The target is a VRR-NUC domain-containing protein from Bacillota, possibly just one domain of it: MKAPSESAEQIELFRWAGYSRGKYPELELMHHIPNGGKRSEIEAARFKREGVLAGVSDIFLPVARGKYHGLYIEMKAQKGKVSDHQKWWIEEVTKQGYLAEVCYGWEMAKDVIVNYLEVTL

The starting binder is a nanobody, numbered sequentially along its chain: QVQLQESGGGLVQAGGSLRLSCAASGRTSSINSMGWFRQAPGKEREFVATIRLDIGLAYYTDSVKGRFTISRDNAKNTVYLQMNSLKPDDTAVYYCAANKAAAVLAPNEENYDYWGQGTQVTVSS

Computed backbone of the complex, before any changes:
């Protein structure tokens, strides 16, 4: 049938994270940053005034490892494209000492997260 | 300017192994990741594997997982692709590629700034 949507991939990742908290307790800190979605013009204006920033990655793991202050993940479906705003965000947080990565599907994101948590620096 | 030079290609029988090397020279401090693509006759070039040079995080296309291993030697500015259990379908020209971008495990060739000339790998049955 159809390939999973970006939302479906993100849901599966958080399902895995919930299951895996016994092995990786740090996953309790991982959370979605809800930047998008359909909104009325009034809601969009309010969120902008409240500080919504275009391009911010979908997922943040605020757990330090080695020289990195945390991990940002931009989740994509298999054929998803990275916008210019997303590229800008990734570049800027990398300059600030965060690891950031674009992940195509939940299994790639899982592998990135596990590797990040297991880095010995 | 960065130059990439592949080596280690050749002819091998199915089930055999080869190790490709890619040495980077020039302004190598600007490179964030290196990887491998391959192009079989009559097909588009496809992603094989990539590695972040800073932390050694690697990503592989599905068809090579478990058989290929990418590794790095930062002191030599070199990455390696260890190819085991080779199949005739692995026959291709293998290209080394390097990426300056901050988010670097992208499997898409448009994200790679520098390319080698390619090395032929031929797997006979």

Every structure and outcome described here is computed, and none has been measured.

## Variant 1: A103->S

The first substitution, A103->S, falls in the binder's CDR3 loop, where alanine rests against the target's I90 and E101. The prediction is essentially unchanged, so the starting design stays. Serine keeps the contact with I90 but not the one with E101. It is nearly as small as alanine, which may be why it is tolerated, and its hydroxyl finds no steady hydrogen bond with the target.

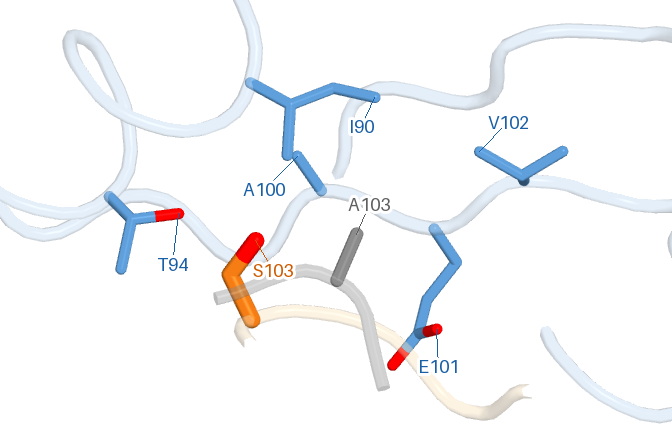
A103->S, with the old side chain in gray, the new one in orange, and target residues including I90 and E101 in blue. In every panel, a dashed line is a polar contact in that particular model; the text counts only contacts that most of the models share.

## Variant 2: Y59->R/L105->V/P107->S

In the binder's CDR2, Y59 lies against target M108. In CDR3, L105 touches target E101 and makes a backbone hydrogen bond to it, while P107 meets target Y104. Together, Y59->R/L105->V/P107->S give a large predicted loss and are dropped. The model cannot place this binder reliably. Disturbing three packing contacts at once is a plausible cause, but no single substitution can be blamed.

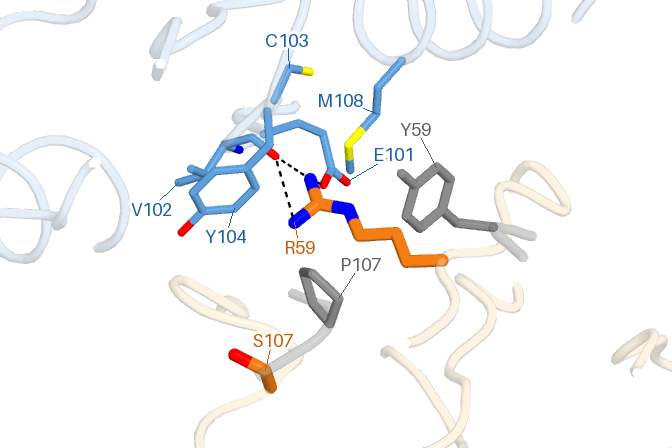
Y59->R and P107->S near target E101, Y104 and M108.

## Variant 3: L57->I/A58->T/N111->Q

Of the binder residues changed by L57->I/A58->T/N111->Q, only L57 in CDR2 has steady contacts, with V112 and N115 on a target helix. This variant comes out ahead in the prediction and becomes the best design so far.

I57 keeps both contacts and adds target Y116. T58 hydrogen bonds to target N115 through both backbone and side chain, while Q111 in CDR3 has no consistent partner. Nearby, binder I55 shifts from target L99 to Y116 and V119, and binder D54 settles against target Y68. A closer fit of CDR2 along the helix probably explains the gain, though the three substitutions are not tested separately.

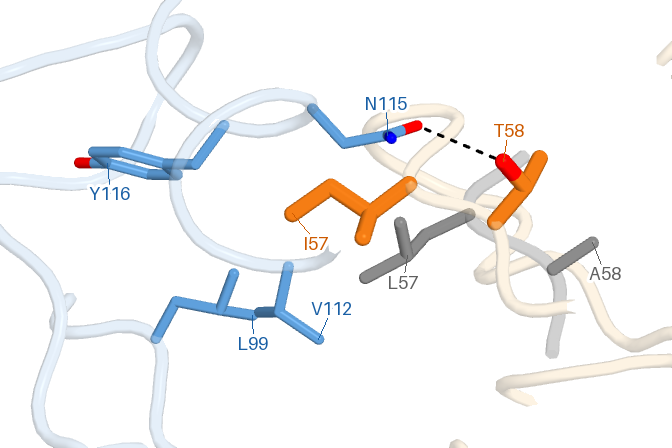
L57->I and A58->T beside target V112, N115 and Y116.

## Variant 4: N108->K

N108->K replaces a CDR3 asparagine that makes no lasting contact with the target. The resulting nanobody is more likely to bind, by the model, and the lysine is carried forward. K108 lies along target Y104 and hydrogen bonds to the backbone of target Q78, while binder Q111 gains a hydrogen bond to Y104. Lysine's reach seems to suit this spot, since its carbon chain can cover an aromatic ring while its amino group finds a backbone oxygen.

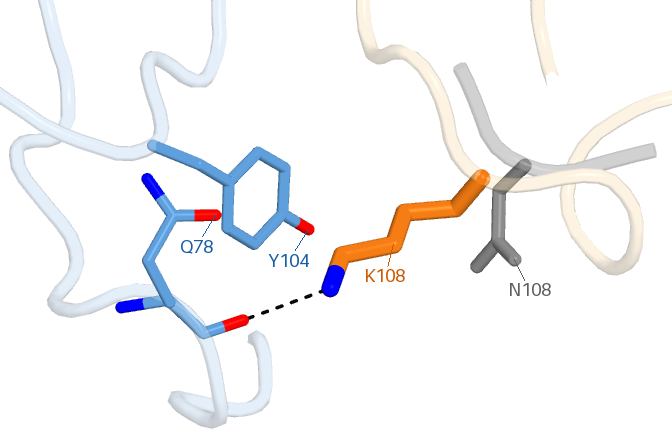
N108->K with target Q78 and Y104.

## Variant 5: P107->R

Next door, binder P107 sits against the target's Y104 and M108. With P107->R, the design falls far behind in the prediction, and proline stays. No dependable binding arrangement emerges, so there are no new contacts to inspect. A long, charged side chain is probably a poor match for this largely nonpolar patch.

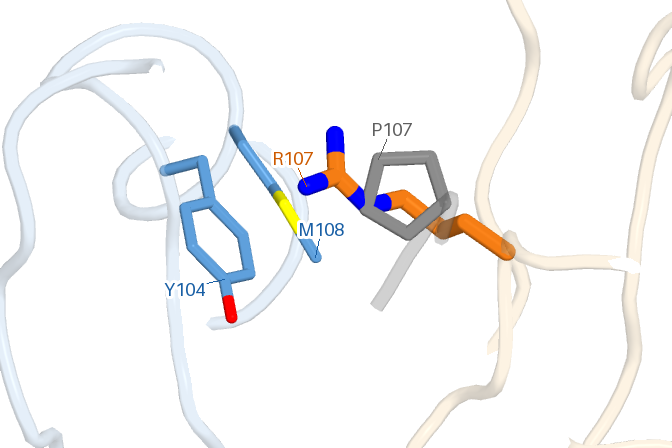
P107->R next to target Y104 and M108.

## Variant 6: I57->V

I57->V trims one carbon from a binder side chain that now touches target N115 and Y116. The result is a predicted loss, so isoleucine is retained. Valine still meets N115 but no longer reaches Y116. Both residues are nonpolar and branch close to the backbone, which suggests that the missing length is what matters.

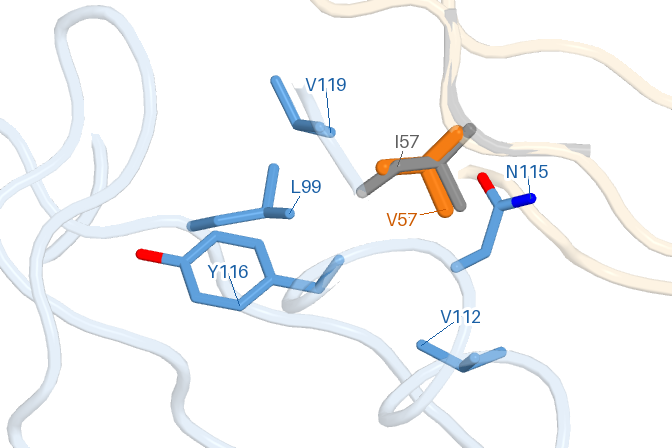
I57->V among target residues including V112, N115 and Y116.

## Variant 7: P107->I

P107->I returns to the binder proline that contacts target Y104 and M108. The variant comes out about level with the best design so far and is not adopted. Isoleucine preserves both contacts, although the hydrogen bond from binder Q111 to Y104 disappears. Set beside the arginine result, this suggests that the position needs nonpolar packing more than it needs proline's rigid ring.

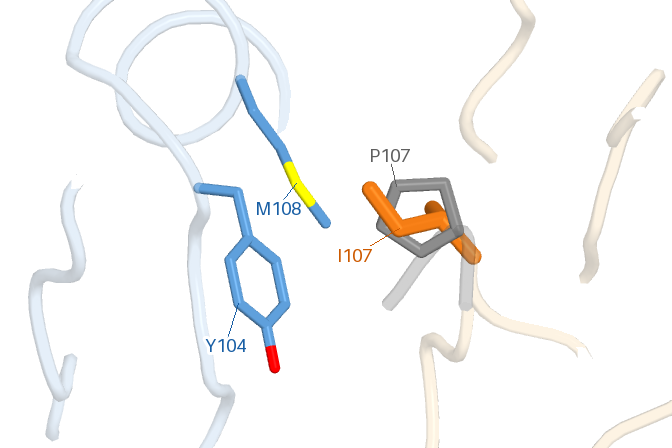
P107->I alongside target Y104 and M108.

## Variant 8: V104->R

Binder V104 makes a backbone hydrogen bond to E101, in a strand of the target. By the model, V104->R leaves the nanobody less likely to bind, and it is set aside. Arginine keeps the same hydrogen bond and adds nothing, so the contacts do not explain the loss. Its bulk or charge may be awkward where the two backbones run close together.

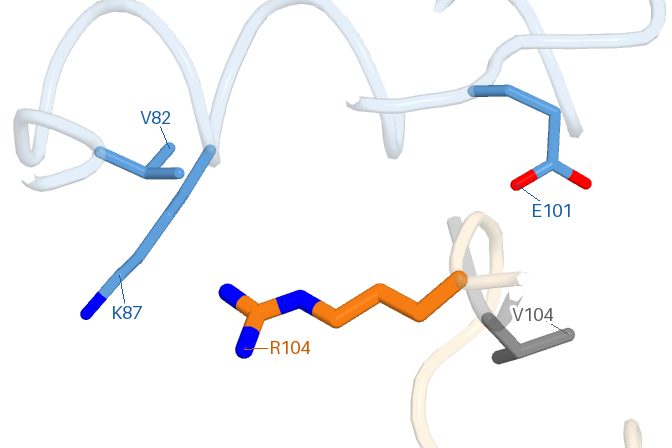
V104->R with target V82, K87 and E101.

## Variant 9: I55->Y

In CDR2, I55->Y puts an aromatic ring where isoleucine touches target Y68 and V119. The predicted loss is large, and I55 remains. Tyrosine holds on to Y68 but trades V119 for target L99, and the neighboring binder residue D54 stops packing against Y68. The broad, flat ring may fit poorly in a space suited to a branched aliphatic group, unsettling the loop around it.

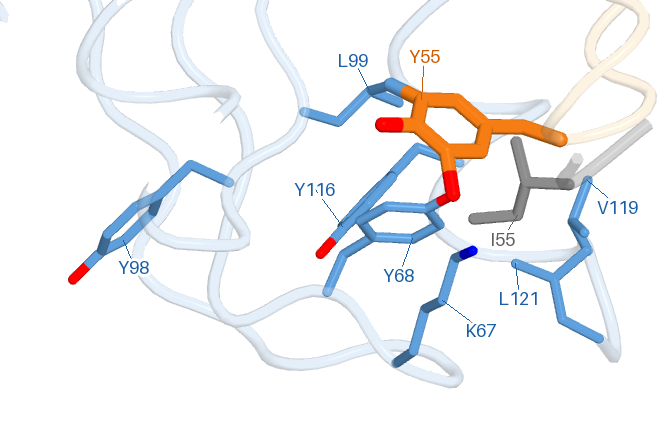
I55->Y amid target residues including Y68, L99 and V119.

## Variant 10: L105->Y

Binder L105 now lies against target E101 and V112, in addition to its backbone hydrogen bond with E101. L105->Y comes out behind in the prediction and is not kept. Tyrosine maintains the E101 interactions but loses V112. Hydrogen bonds also vanish elsewhere, from binder T58 to target N115 and from binder Q111 to target Y104. Making room for the ring may nudge both CDR2 and CDR3 out of position.

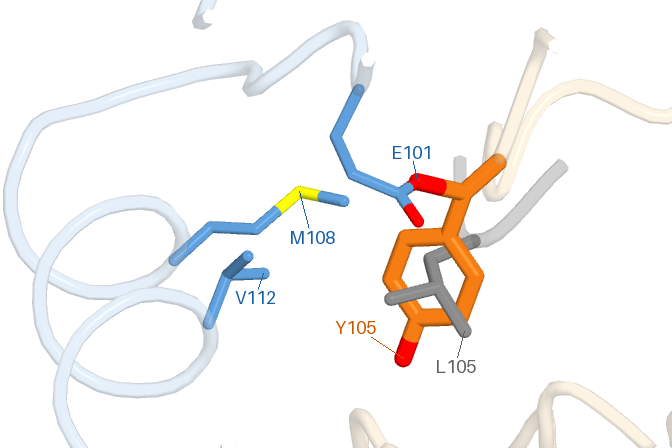
L105->Y near target E101, M108 and V112.

## Variant 11: R52->M

In the best design so far, R52 of CDR2 hydrogen bonds to target Y68, leans on L99 and forms a salt bridge with E101. R52->M brings a predicted loss, so arginine stays. Methionine touches Y68 and L99 but makes neither polar interaction, and binder D54 loses its packing against Y68. It seems to stand in for arginine's carbon chain while offering no replacement for the charged tip.

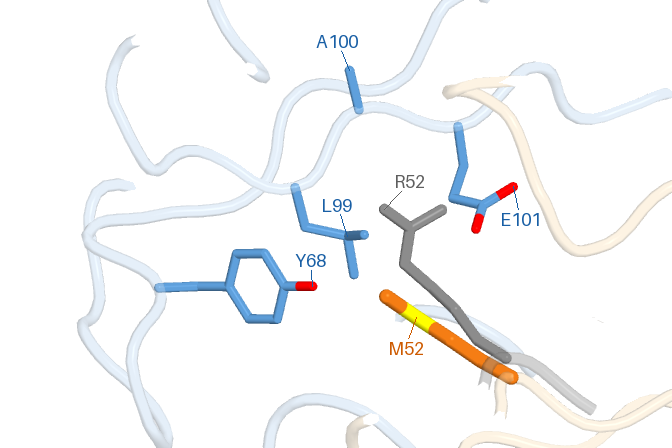
R52->M with target Y68, L99 and E101.

## Variant 12: R52->Y/Y59->V/K108->Y

R52->Y/Y59->V/K108->Y changes that same arginine along with binder Y59, which touches target M108 and D111, and binder K108, which engages target Q78 and Y104. This variant is far less likely to bind, by the model, and is discarded. Its placement on the target is too uncertain to interpret. Removing two positive side chains with polar partners and shrinking an aromatic one could all contribute, in unknown shares.

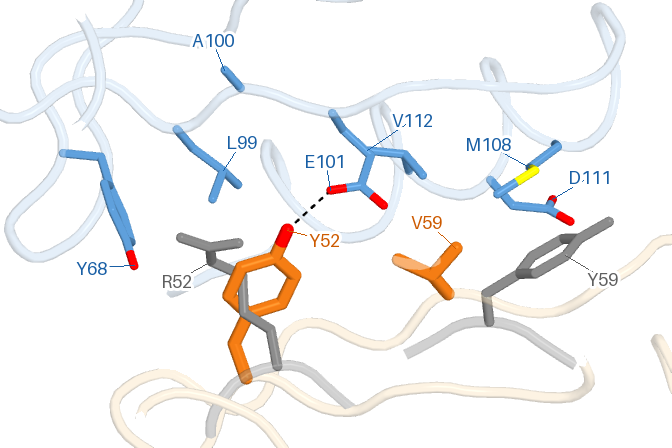
R52->Y and Y59->V with target residues including Y68, E101, M108 and D111.

## Variant 13: V104->A

V104->A shortens the CDR3 valine whose only steady contact is its backbone hydrogen bond to target E101. The result is a large predicted gain, making this the best design so far. Alanine makes the same bond, so the contacts at this position do not account for the improvement. With arginine behind valine and alanine well ahead, one reasonable inference is that a small side chain lets the loop sit more comfortably along the target strand.

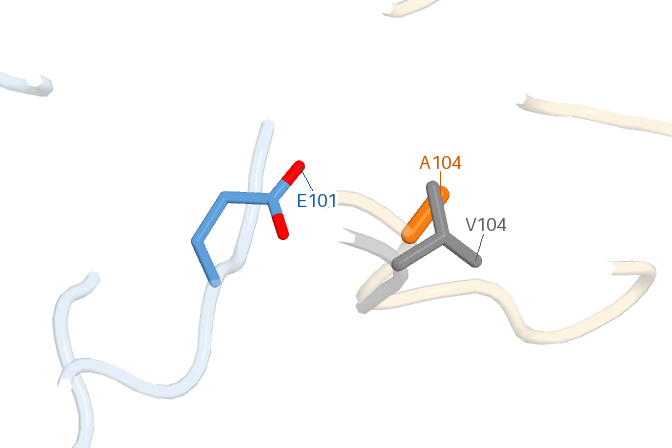
V104->A beside target E101.

## Variant 14: I57->S

Binder I57 now rests on target N115, and I57->S swaps it for a small polar residue. The variant lands far behind in the prediction, leaving isoleucine in place. Serine only grazes N115. The binder also loses T58's side-chain hydrogen bond to N115, D54's salt bridge with target K67 and L105's contact with target V112. Together with the valine result, this suggests that nonpolar bulk at position 57 supports the surrounding interface.

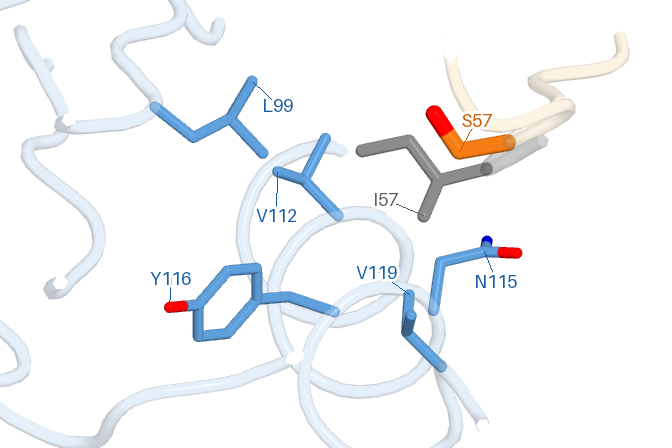
I57->S near target V112, N115 and Y116.

## Variant 15: A102->P

A102->P alters a CDR3 alanine that touches E91 and T94 on a target helix. The model sees no real difference, and alanine is kept. Proline makes the same contacts. The loop apparently accepts its restricted backbone geometry without benefiting from the added stiffness.

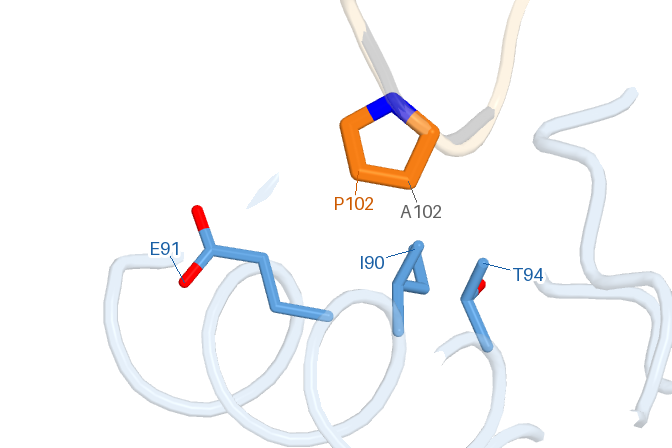
A102->P with target I90, E91 and T94.

## Variant 16: A104->V/L105->F/P107->G

Binder A104 and L105 both make backbone hydrogen bonds to target E101. L105 also presses against E101 and V112, and binder P107 covers target Y104 and M108. Combining A104->V/L105->F/P107->G produces a large predicted loss, and none of the three is carried forward.

Both hydrogen bonds are gone. V104 merely brushes target E101, F105 hardly reaches target V102, and G107 has no stable partner. Binder A103 also loses E101, although binder I57 regains target Y116. CDR3 appears to loosen from the strand. Valine alone already ranks well below alanine at position 104, so the added cost of the bulky phenylalanine and flexible glycine is unclear.

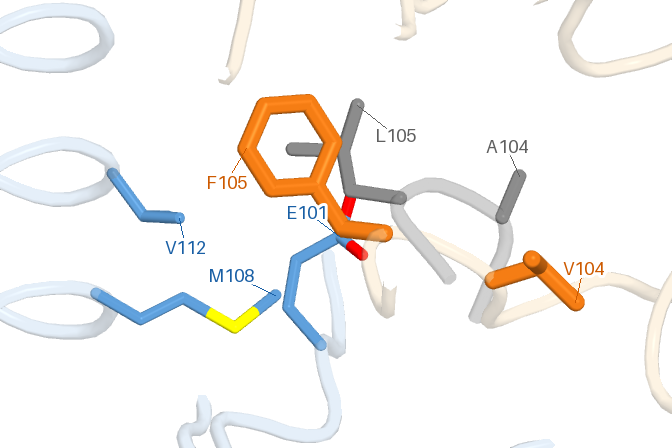
A104->V and L105->F near target E101, M108 and V112.

## Variant 17: I55->H

I55->H places a polar ring where the binder's isoleucine meets target Y68 and V119. By the model, the nanobody becomes much less likely to bind, so I55 stays. Histidine keeps both contacts, and both it and binder I57 pick up target Y116. However, binder R52 loses its hydrogen bond to Y68, and binder D54 loses its packing and salt bridge with target K67. As with tyrosine, a ring here seems to disturb its neighbors, which extra contact does not make up for.

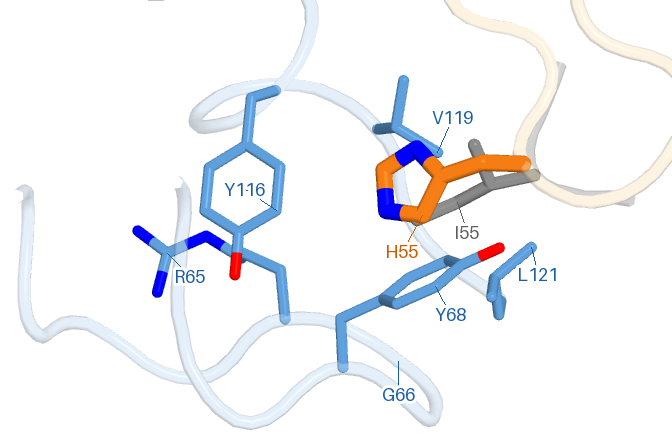
I55->H among target residues including Y68, Y116 and V119.

## What the predictions favor

The best design overall carries L57->I/A58->T/V104->A/N108->K/N111->Q and comes out far ahead of the start in the prediction, with a confidently modelled interface: QVQLQESGGGLVQAGGSLRLSCAASGRTSSINSMGWFRQAPGKEREFVATIRLDIGITYYTDSVKGRFTISRDNAKNTVYLQMNSLKPDDTAVYYCAANKAAAALAPKEEQYDYWGQGTQVTVSS

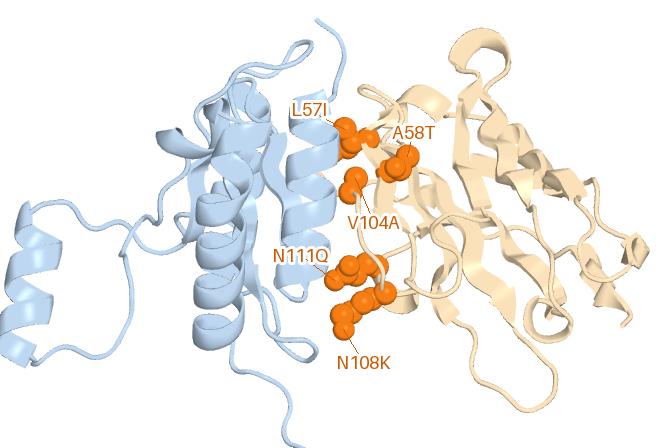
The final complex, with the target in pale blue, the binder in pale orange and the side chains that differ from the start as orange spheres.

The predicted interface rests on CDR2 and CDR3. In CDR2, the model favors arginine at 52, paired with target E101 and Y68, and isoleucines at 55 and 57, facing target Y68, V119 and N115. Rings at 55 and shorter side chains at 57 are best avoided. Binder D54 pairs with target K67, T58 hydrogen bonds to target N115, and Y59 covers target M108 and D111, though none of these three is tested alone. The binder's framework adds a salt bridge from K65 to target D111 and leaves D62 near the like-charged target E107, both also untested.

In CDR3, binder positions 104 and 105 hold target E101 through backbone hydrogen bonds. The predictions favor a small alanine at 104 over valine or arginine, and leucine over tyrosine at 105. They accept alanine or proline at 102 and alanine or serine at 103. Position 107 does best with a nonpolar residue, proline or isoleucine, against target Y104 and M108, and does poorly with arginine. At binder position 108, the model favors a lysine long enough to lie across target Y104 and reach the backbone of Q78.